# Fitting a nanobody to a helix, loop and strand of a DUF3303 protein

The site on this DUF3303 domain-containing protein from Actinomycetes posed a mixed chemical problem. A helix presented leucine and phenylalanine beside lysines and a glutamate, so a binder had to cover nonpolar surface while sitting next to charges of both signs. The adjoining loop and strand added more nonpolar side chains, along with backbone groups that need hydrogen-bond partners once water is displaced.

Target sequence: MKYVLQWTTRSRGSGQENLATMKRSLEVFSKWTPSATMLQFVSRVDGRGGFAVAETDDPTALAKDCAIFSPFLDFELYPVLDIQEGAATLQAAVDYNESR

Starting nanobody (VHH) sequence: EVKLVESGGGLVQPGGSLRLSCAASGFTGILLRMAWYRQTPGKQRDLVADISFILIAKYGDSVKGRFTISRDNTKNTVYLQMNSLKPEDTAVYYCTARELRIRSPDSVSYSWGQGTQVTVSS

Co-folded model of the target and the binder:
């Protein structure tokens, strides 16, 4: 199943405290093994967060990945469909309502 | 696949210096860490030095203070400056890279170079 992850950086300290947090998060990232196949992996130009598209059949493992970075990042996680599958779901709902 | 090409090995006298280089190419993701390992015949490969993409380095105890790892992310190249060389530093030195892959079922890939010989003797 595909998921979109959106994260934002936590900026709750002084500039020096935030810099130290950034350094630690990047070192963790350098040693991290993703639990999912990363289909897209991008950061915001303003440096305040990023987005990923991940694919896995184990949402618990994905939750553990979010937990690993939770001291540094706030996550929003969205289960998603490919647009073709999403459109077919909507058409099925139209058909149901029009048959009544 | 990541291709790693080492250079700079050779013969040097005790107390001498060498500089190893390893250029990376053919990767599709991010080279999160690069490292040097060394191996003598009949023994396992030992970590010499390791450096992250944000230039944080770690060293094996036997080389700390004598060897310096550095990394140029614009050239995707890692270096090992070896000073005060001792006969026990004689080994084949291997470059490694840890890649975070995109659009691959294997999210992390480890790659090894072919190795370069360093010989420290009179």
């Amino acid at each position: 199943m595909k998921y979109v992850l959106q994260w934002t950086t936590r900026s709750r300290g002084s500039g020096q405290e935030n810099l130290a947090t950034m350094k630690r998060s990047l070192e963790v990232f350098s040693k991290w093994t993703p639990s999912a196949t990363m289909l897209q992996f991008v950061s915001r130009v303003d440096g305040r967060g990023g987005f990923a598209v991940a694919e896995t059949d184990d949402p618990t493992a994905l939750a553990k990945d979010c937990a690993i970075f939770s001291p540094f990042l706030d996550f929003e996680l969205y289960p998603v469909l490919d647009i073709q599958e999403g459109a077919a779901t909507l058409q099925a709902a139209v058909d149901y309502n029009e048959s009544r | 696949e990541v291709k790693l090409v080492e250079s700079g090995g050779g013969l040097v006298q005790p107390g001498g210096s060498l500089r190893l280089s390893c250029a990376a190419s053919g990767f599709t993701g991010i080279l999160l860490r690069m490292a040097w390992y060394r191996q003598t015949p009949g023994k396992q490969r030992d970590l010499v030095a390791d450096i992250s993409f944000i230039l944080i380095a770690k060293y094996g105890d036997s080389v700390k203070g004598r060897f310096t790892i550095s990394r140029d992310n614009t050239k995707n190249t890692v270096y090992l400056q070896m000073n005060s060389l001792k006969p026990e530093d004689t080994a084949v030195y291997y470059c490694t890279a840890r890649e975070l892959r995109i659009r691959s079922p294997d999210s992390v890939s480890y790659s090894w170079g072919q190795g370069t010989q360093v010989t420290v003797s009179s």

All structures were predicted and all outcomes computed from their interfaces, with nothing measured. Numbering runs sequentially along each chain and follows no antibody scheme.

In the starting model, the binder's CDR1 and CDR2 lay against the target helix between L26 and K31, while CDR3 reached from the end of that helix across the loop to the strand bearing M38 and F41. Each candidate was made from, and compared with, the best design so far, called the template. Substitutions always refer to the binder.

## 1. V108->N

The V108->N candidate's predicted affinity sank below the template's. In CDR3, V108 had rested against target T33, whereas the asparagine variant could not be placed reliably. A polar amide was probably a poor replacement for a small hydrocarbon contact on this loop.

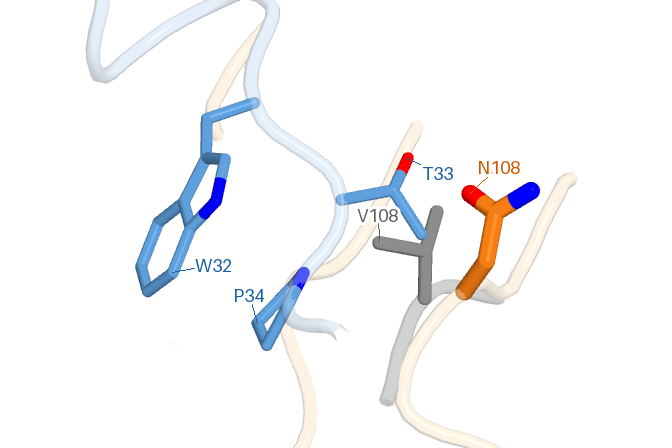
V108->N beside target W32, T33 and P34, with the old side chain in gray, the new one in orange and target residues in blue. These views use one predicted model apiece and draw its polar contacts as dashes; the text counts only contacts that most of the models share.

## 2. L55->G

For the L55->G candidate, computed affinity stayed level with the template. Neither leucine nor glycine at this CDR2 position kept up a contact with the target, which may explain why the whole side chain was dispensable. The template retained leucine.

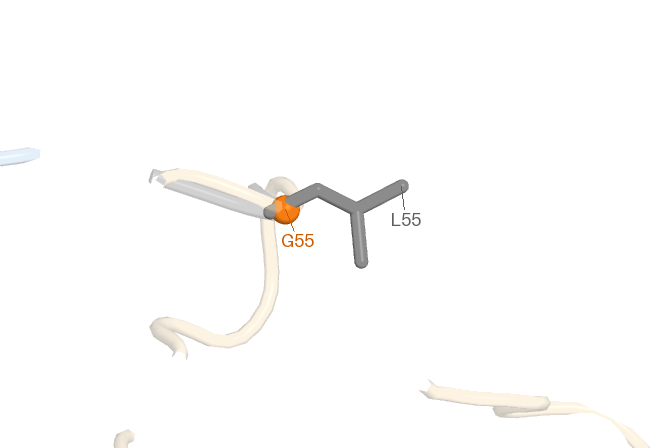
L55->G, with no target residue near enough to be drawn.

## 3. R98->W

On this prediction, R98->W would make binding weaker. R98 in CDR3 had hydrogen-bonded to the backbone of target S30, K31 and W32 and to target T33, while lying against K31. Tryptophan gave no trustworthy binding geometry. Carbonyls at the end of a helix suit arginine's spread of donors, which a rigid indole with a single NH probably could not imitate.

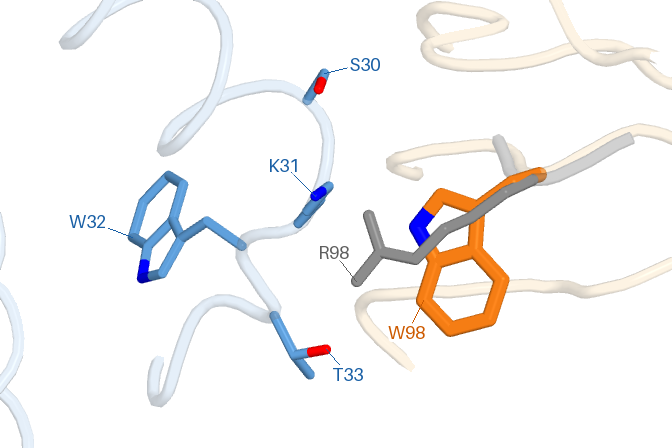
R98->W with target S30, K31, W32 and T33.

## 4. I54->V

With I54->V, the modelled complex held together as before. Valine in CDR2 kept isoleucine's contact with target L26, suggesting that the shorter branched side chain was sufficient. Elsewhere, binder K58 gained a salt bridge to target E27, and binder R33 no longer sat near the like charge of target K31. These shifts brought no net advantage, and the template stayed.

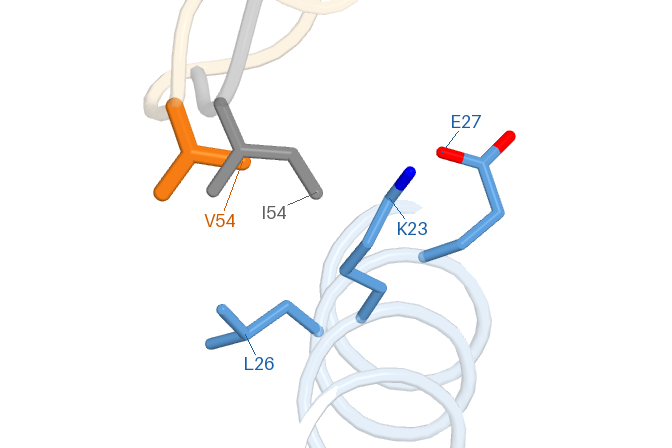
I54->V next to target K23, L26 and E27.

## 5. R98->T

Carrying R98->T, the binder was predicted to engage the target less readily. Its placement was uncertain, so no new contacts could be read. Threonine can form hydrogen bonds, but it was probably too short to reach the target backbone from S30 to W32 as arginine had.

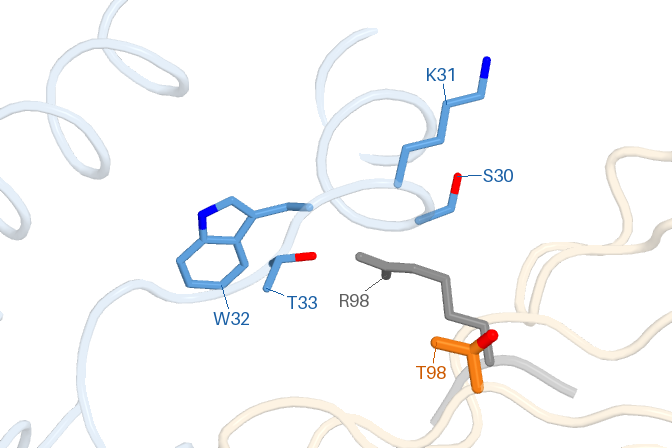
R98->T alongside target S30 through T33.

## 6. R98->H

The R98->H candidate's expected affinity dropped below the template's. Arginine's hydrogen bonds at the end of the target helix again gave way to an unresolved pose. Histidine is shorter and mostly neutral, and like tryptophan and threonine it presumably lacked the needed combination of reach, charge and donors.

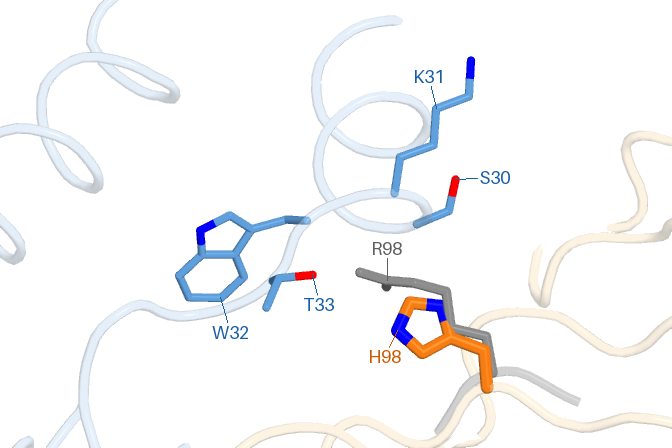
R98->H and the target stretch from S30 to T33.

## 7. L32->I/I54->K

For L32->I/I54->K, predicted affinity fell far below that of the template. L32 in CDR1 had contacted target F29 and S30, and I54 in CDR2 had met target L26. The variant had no dependable pose. Isoleucine branches closer to the backbone than leucine, while lysine brought charge to a nonpolar contact near target K23. Either could have hurt, and the pair left their shares unknown.

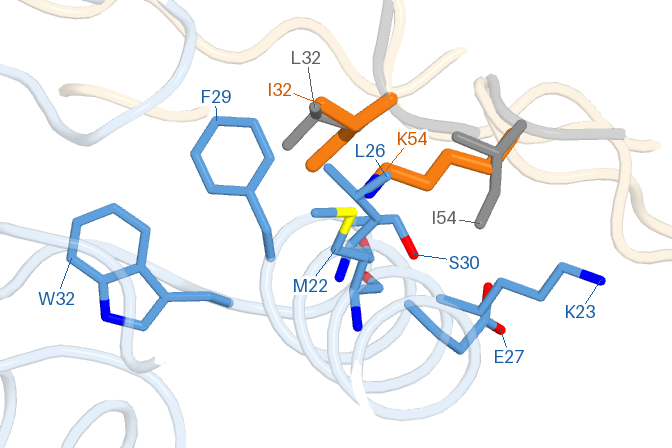
L32->I/I54->K laid onto the template's pose, with target residues including K23, L26, F29 and S30.

## 8. L100->V/S107->V

By this calculation, L100->V/S107->V would make binding much weaker. In CDR3, L100 had nestled among target F29, P34 and F41, and S107 had touched target P34 and hydrogen-bonded to the backbone of A36. Neither valine could be located with confidence. Shortening the leucine may have underfilled a hydrophobic patch, and branching at 107 may have crowded the loop, but neither substitution was tested alone.

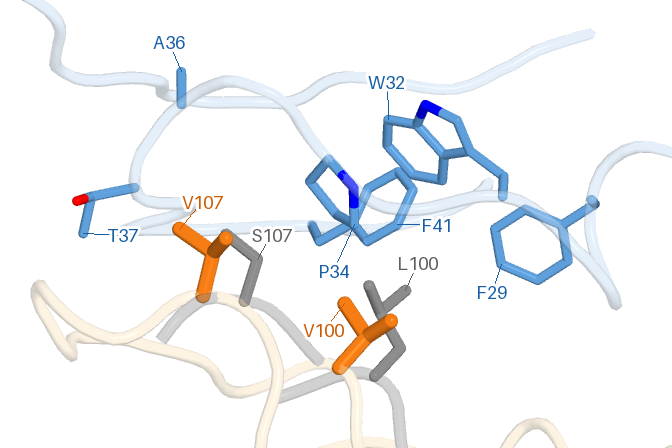
L100->V/S107->V among target F29, W32, P34, A36, T37 and F41.

## 9. I102->T

After I102->T, the complex was predicted to be about as stable as before. I102 in CDR3 had leaned on target M38 and F41, which threonine only grazed. Close packing at this position therefore seemed to contribute little. The substitution was not carried forward.

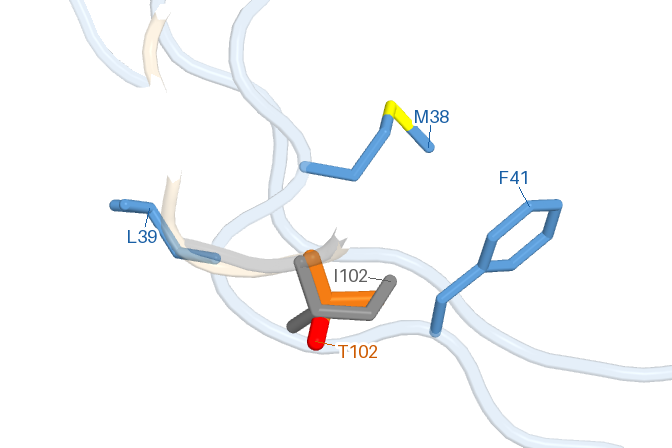
I102->T near target M38, L39 and F41.

## 10. R103->G

Bearing R103->G, the binder was expected to bind as before. Glycine gave up this CDR3 arginine's packing and hydrogen bond with target L39 but kept the backbone-to-backbone hydrogen bond to target M38, which needs no side chain.

Nearby, binder L100 gained contact with target W32, and binder S107 moved its hydrogen bond from the backbone of target A36 to that of P34. Binder R33 also ceased to sit close to target K31. The retained backbone bond and these adjustments may have covered the loss. The template was unchanged.

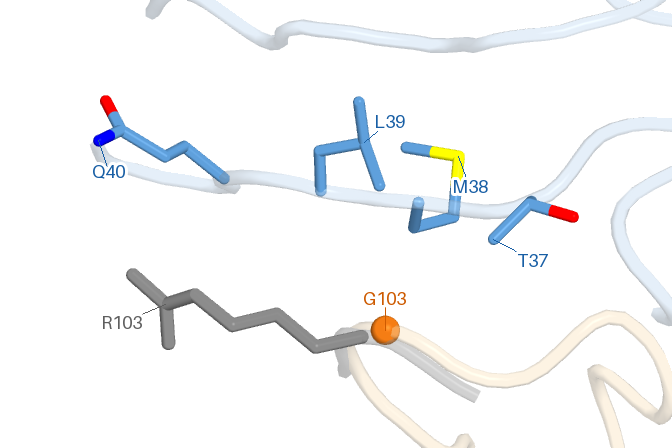
R103->G along target T37, M38, L39 and Q40.

## 11. K58->E

The K58->E candidate's predicted affinity rose above the template's. K58 in CDR2 had held a positive charge close to target K31, and glutamate turned that pairing into a salt bridge. The new carboxylate also lay near the like charge of target E27, but the attraction apparently outweighed that cost. This candidate became the template.

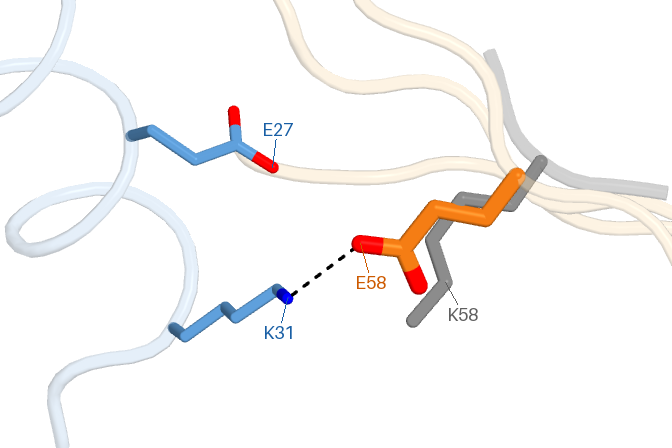
K58->E with target E27 and K31.

## 12. V108->I/S109->L

For V108->I/S109->L, computed affinity rose relative to the template. Valine at 108 in CDR3 had touched only target T33, whereas isoleucine extended to P34 as well. Position 109 made no lasting target contact as serine or leucine. Added nonpolar contact with the proline ring was a plausible cause, although an indirect effect of L109 could not be excluded. Both substitutions were carried forward.

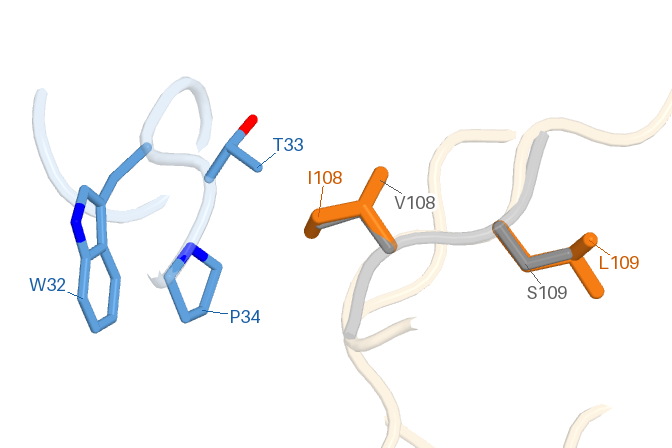
V108->I/S109->L beside target W32, T33 and P34.

## 13. F53->L/R98->G

On this prediction, F53->L/R98->G would weaken binding greatly. In the current template, F53 in CDR2 covered target L26, F29 and S30, while R98 bonded to the end of the helix. No reliable arrangement emerged for the variant. Removing arginine's side chain fitted the earlier losses at 98, but any added cost of losing the aromatic ring could not be separated out.

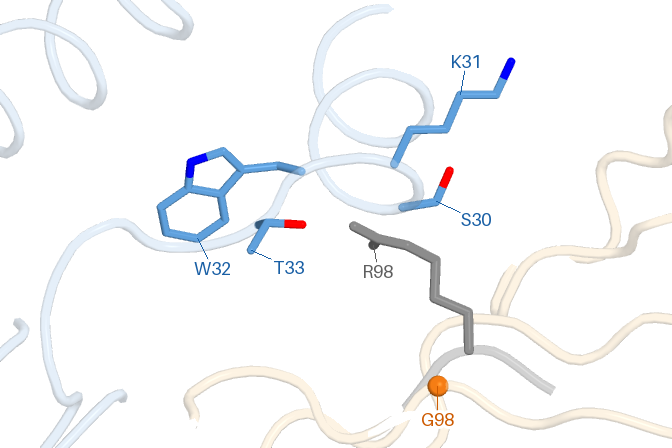
The R98->G substitution with target S30, K31, W32 and T33.

## 14. F53->V/R98->K

Owing to F53->V/R98->K, the modelled complex weakened sharply. Its geometry was too uncertain to assign contacts. Lysine kept the charge at 98 but lacked arginine's planar array of donors, and valine offered much less surface to the target helix than phenylalanine. Keeping a positive charge was thus insufficient in this pairing, though lysine was not tried by itself.

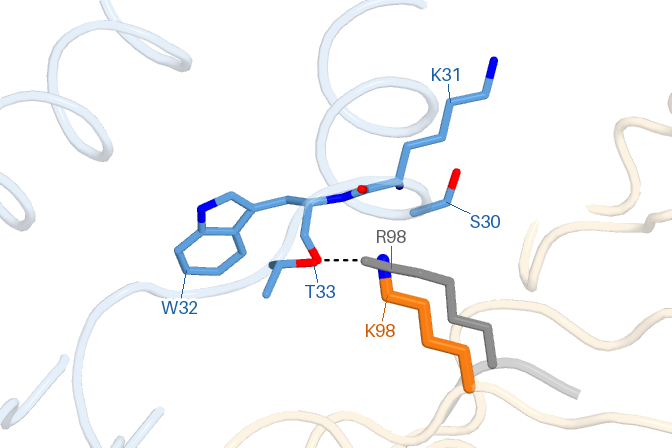
The R98->K substitution next to target S30 through T33.

## 15. S107->P

With S107->P in place, the binder was predicted to bind as readily as before. Proline kept the contact with target P34 and lost serine's hydrogen bond to the backbone of target A36. That bond appeared dispensable, so its loss alone was an unlikely explanation for candidate 8. The template kept serine.

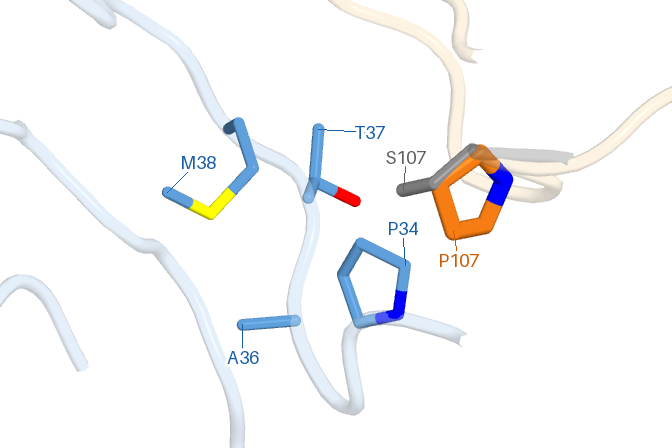
S107->P near target P34, A36, T37 and M38.

## 16. I30->F

The I30->F candidate's expected affinity climbed above the template's. I30 in CDR1 had made no consistent target contact, while phenylalanine reached target F29. The larger ring probably extended the hydrophobic cluster that binder L32, F53 and L100 already formed around that residue. This candidate became the template.

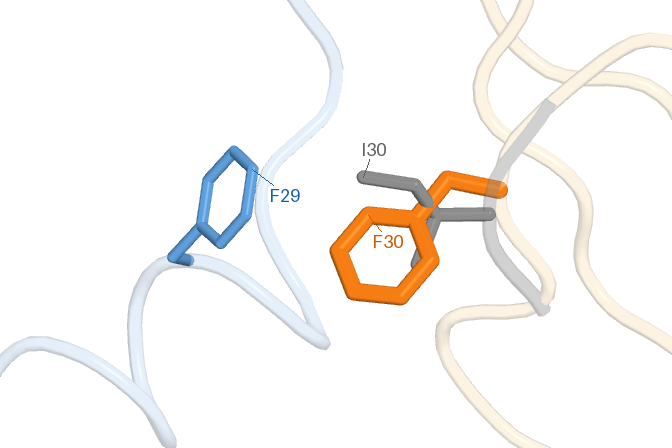
I30->F with target F29.

## 17. I56->T

For I56->T, modelled affinity remained level with the template. Threonine in CDR2 preserved isoleucine's packing against target E27 and added a hydrogen bond to it, and binder E58 was no longer close to that like charge. These favorable-looking contacts did not explain the flat outcome, though the cost of stripping water from polar groups may have offset them. Isoleucine was retained.

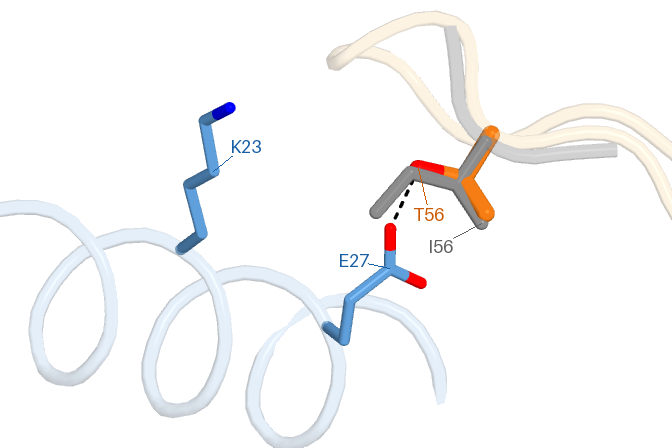
I56->T beside target K23 and E27.

## 18. E58->D

By this calculation, E58->D would make binding no different. Aspartate reproduced both the salt bridge to target K31 and the proximity to target E27. Taken with the lysine comparison, this suggested that the sign of the charge at 58 mattered more than side-chain length. Glutamate stayed in the template.

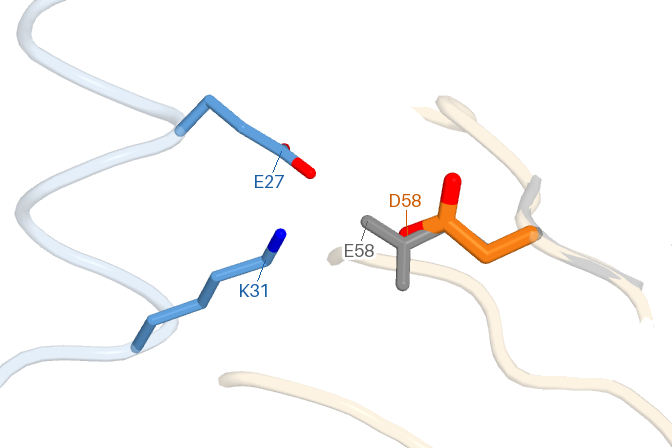
E58->D alongside target E27 and K31.

## 19. F30->H/F53->R

With F30->H/F53->R, the predicted complex became far weaker. F30 had met target F29, and F53 had covered target L26, F29 and S30, but neither replacement held a stable contact. Binder I54 also lost its packing against target E27. Polar side chains probably suited this nonpolar face of the helix poorly, although the loss could not be assigned to either one.

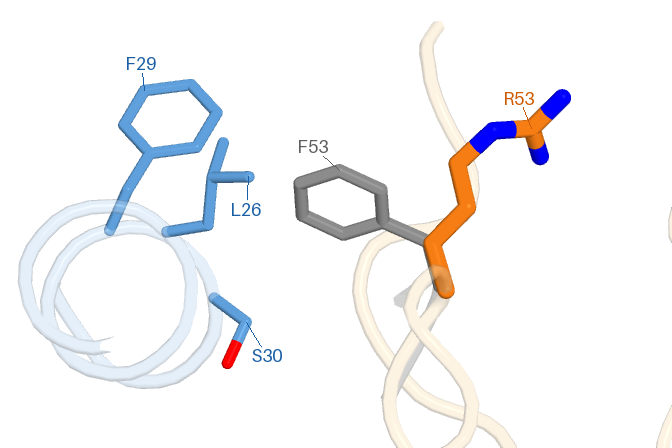
The F53->R substitution with target L26, F29 and S30.

## The final design

The best design was candidate 16, which carried I30->F/K58->E/V108->I/S109->L relative to the start. Its predicted binding was far better than the starting design's, and its interface was modelled with moderate confidence. In that model, target E27 also formed a salt bridge with binder R33 and a hydrogen bond with binder S52.

Final sequence: EVKLVESGGGLVQPGGSLRLSCAASGFTGFLLRMAWYRQTPGKQRDLVADISFILIAEYGDSVKGRFTISRDNTKNTVYLQMNSLKPEDTAVYYCTARELRIRSPDSILYSWGQGTQVTVSS

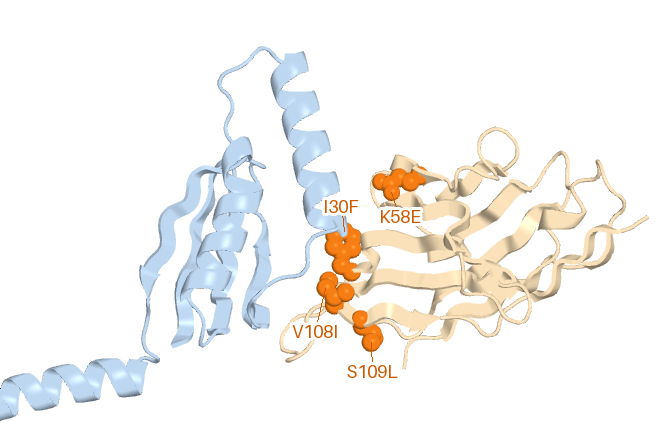
The whole final complex, with the target in pale blue, the binder in pale orange and the side chains that differ from the start as orange spheres.

## What this target wants from a binder

The predictions favored arginine at binder position 98, where it could hydrogen-bond to the backbone at the end of the target helix. They also favored nonpolar cover around target F29, including phenylalanine at binder position 30. Binder L32, F53 and L100 belonged to the same cluster and appeared worth keeping, although the evidence for each came only from paired substitutions.

At binder position 58, the models preferred an acidic residue facing target K31, with glutamate and aspartate serving alike. At 108 they favored a branched hydrocarbon against target T33 and P34, with isoleucine, accompanied by L109, faring best. Binder positions 55, 56, 102, 103 and 107 each tolerated the single substitution tried, as did 54 with valine, so gaining or losing a contact did not always change predicted binding.

The predictions argued against replacing binder R98, placing a positive charge at 58 or putting a polar amide at 108. With less certainty about the individual positions, they also disfavored shrinking the binder's nonpolar side chains around target L26 and F29 at 53 and 100, or introducing polar and charged ones at 30, 53 and 54.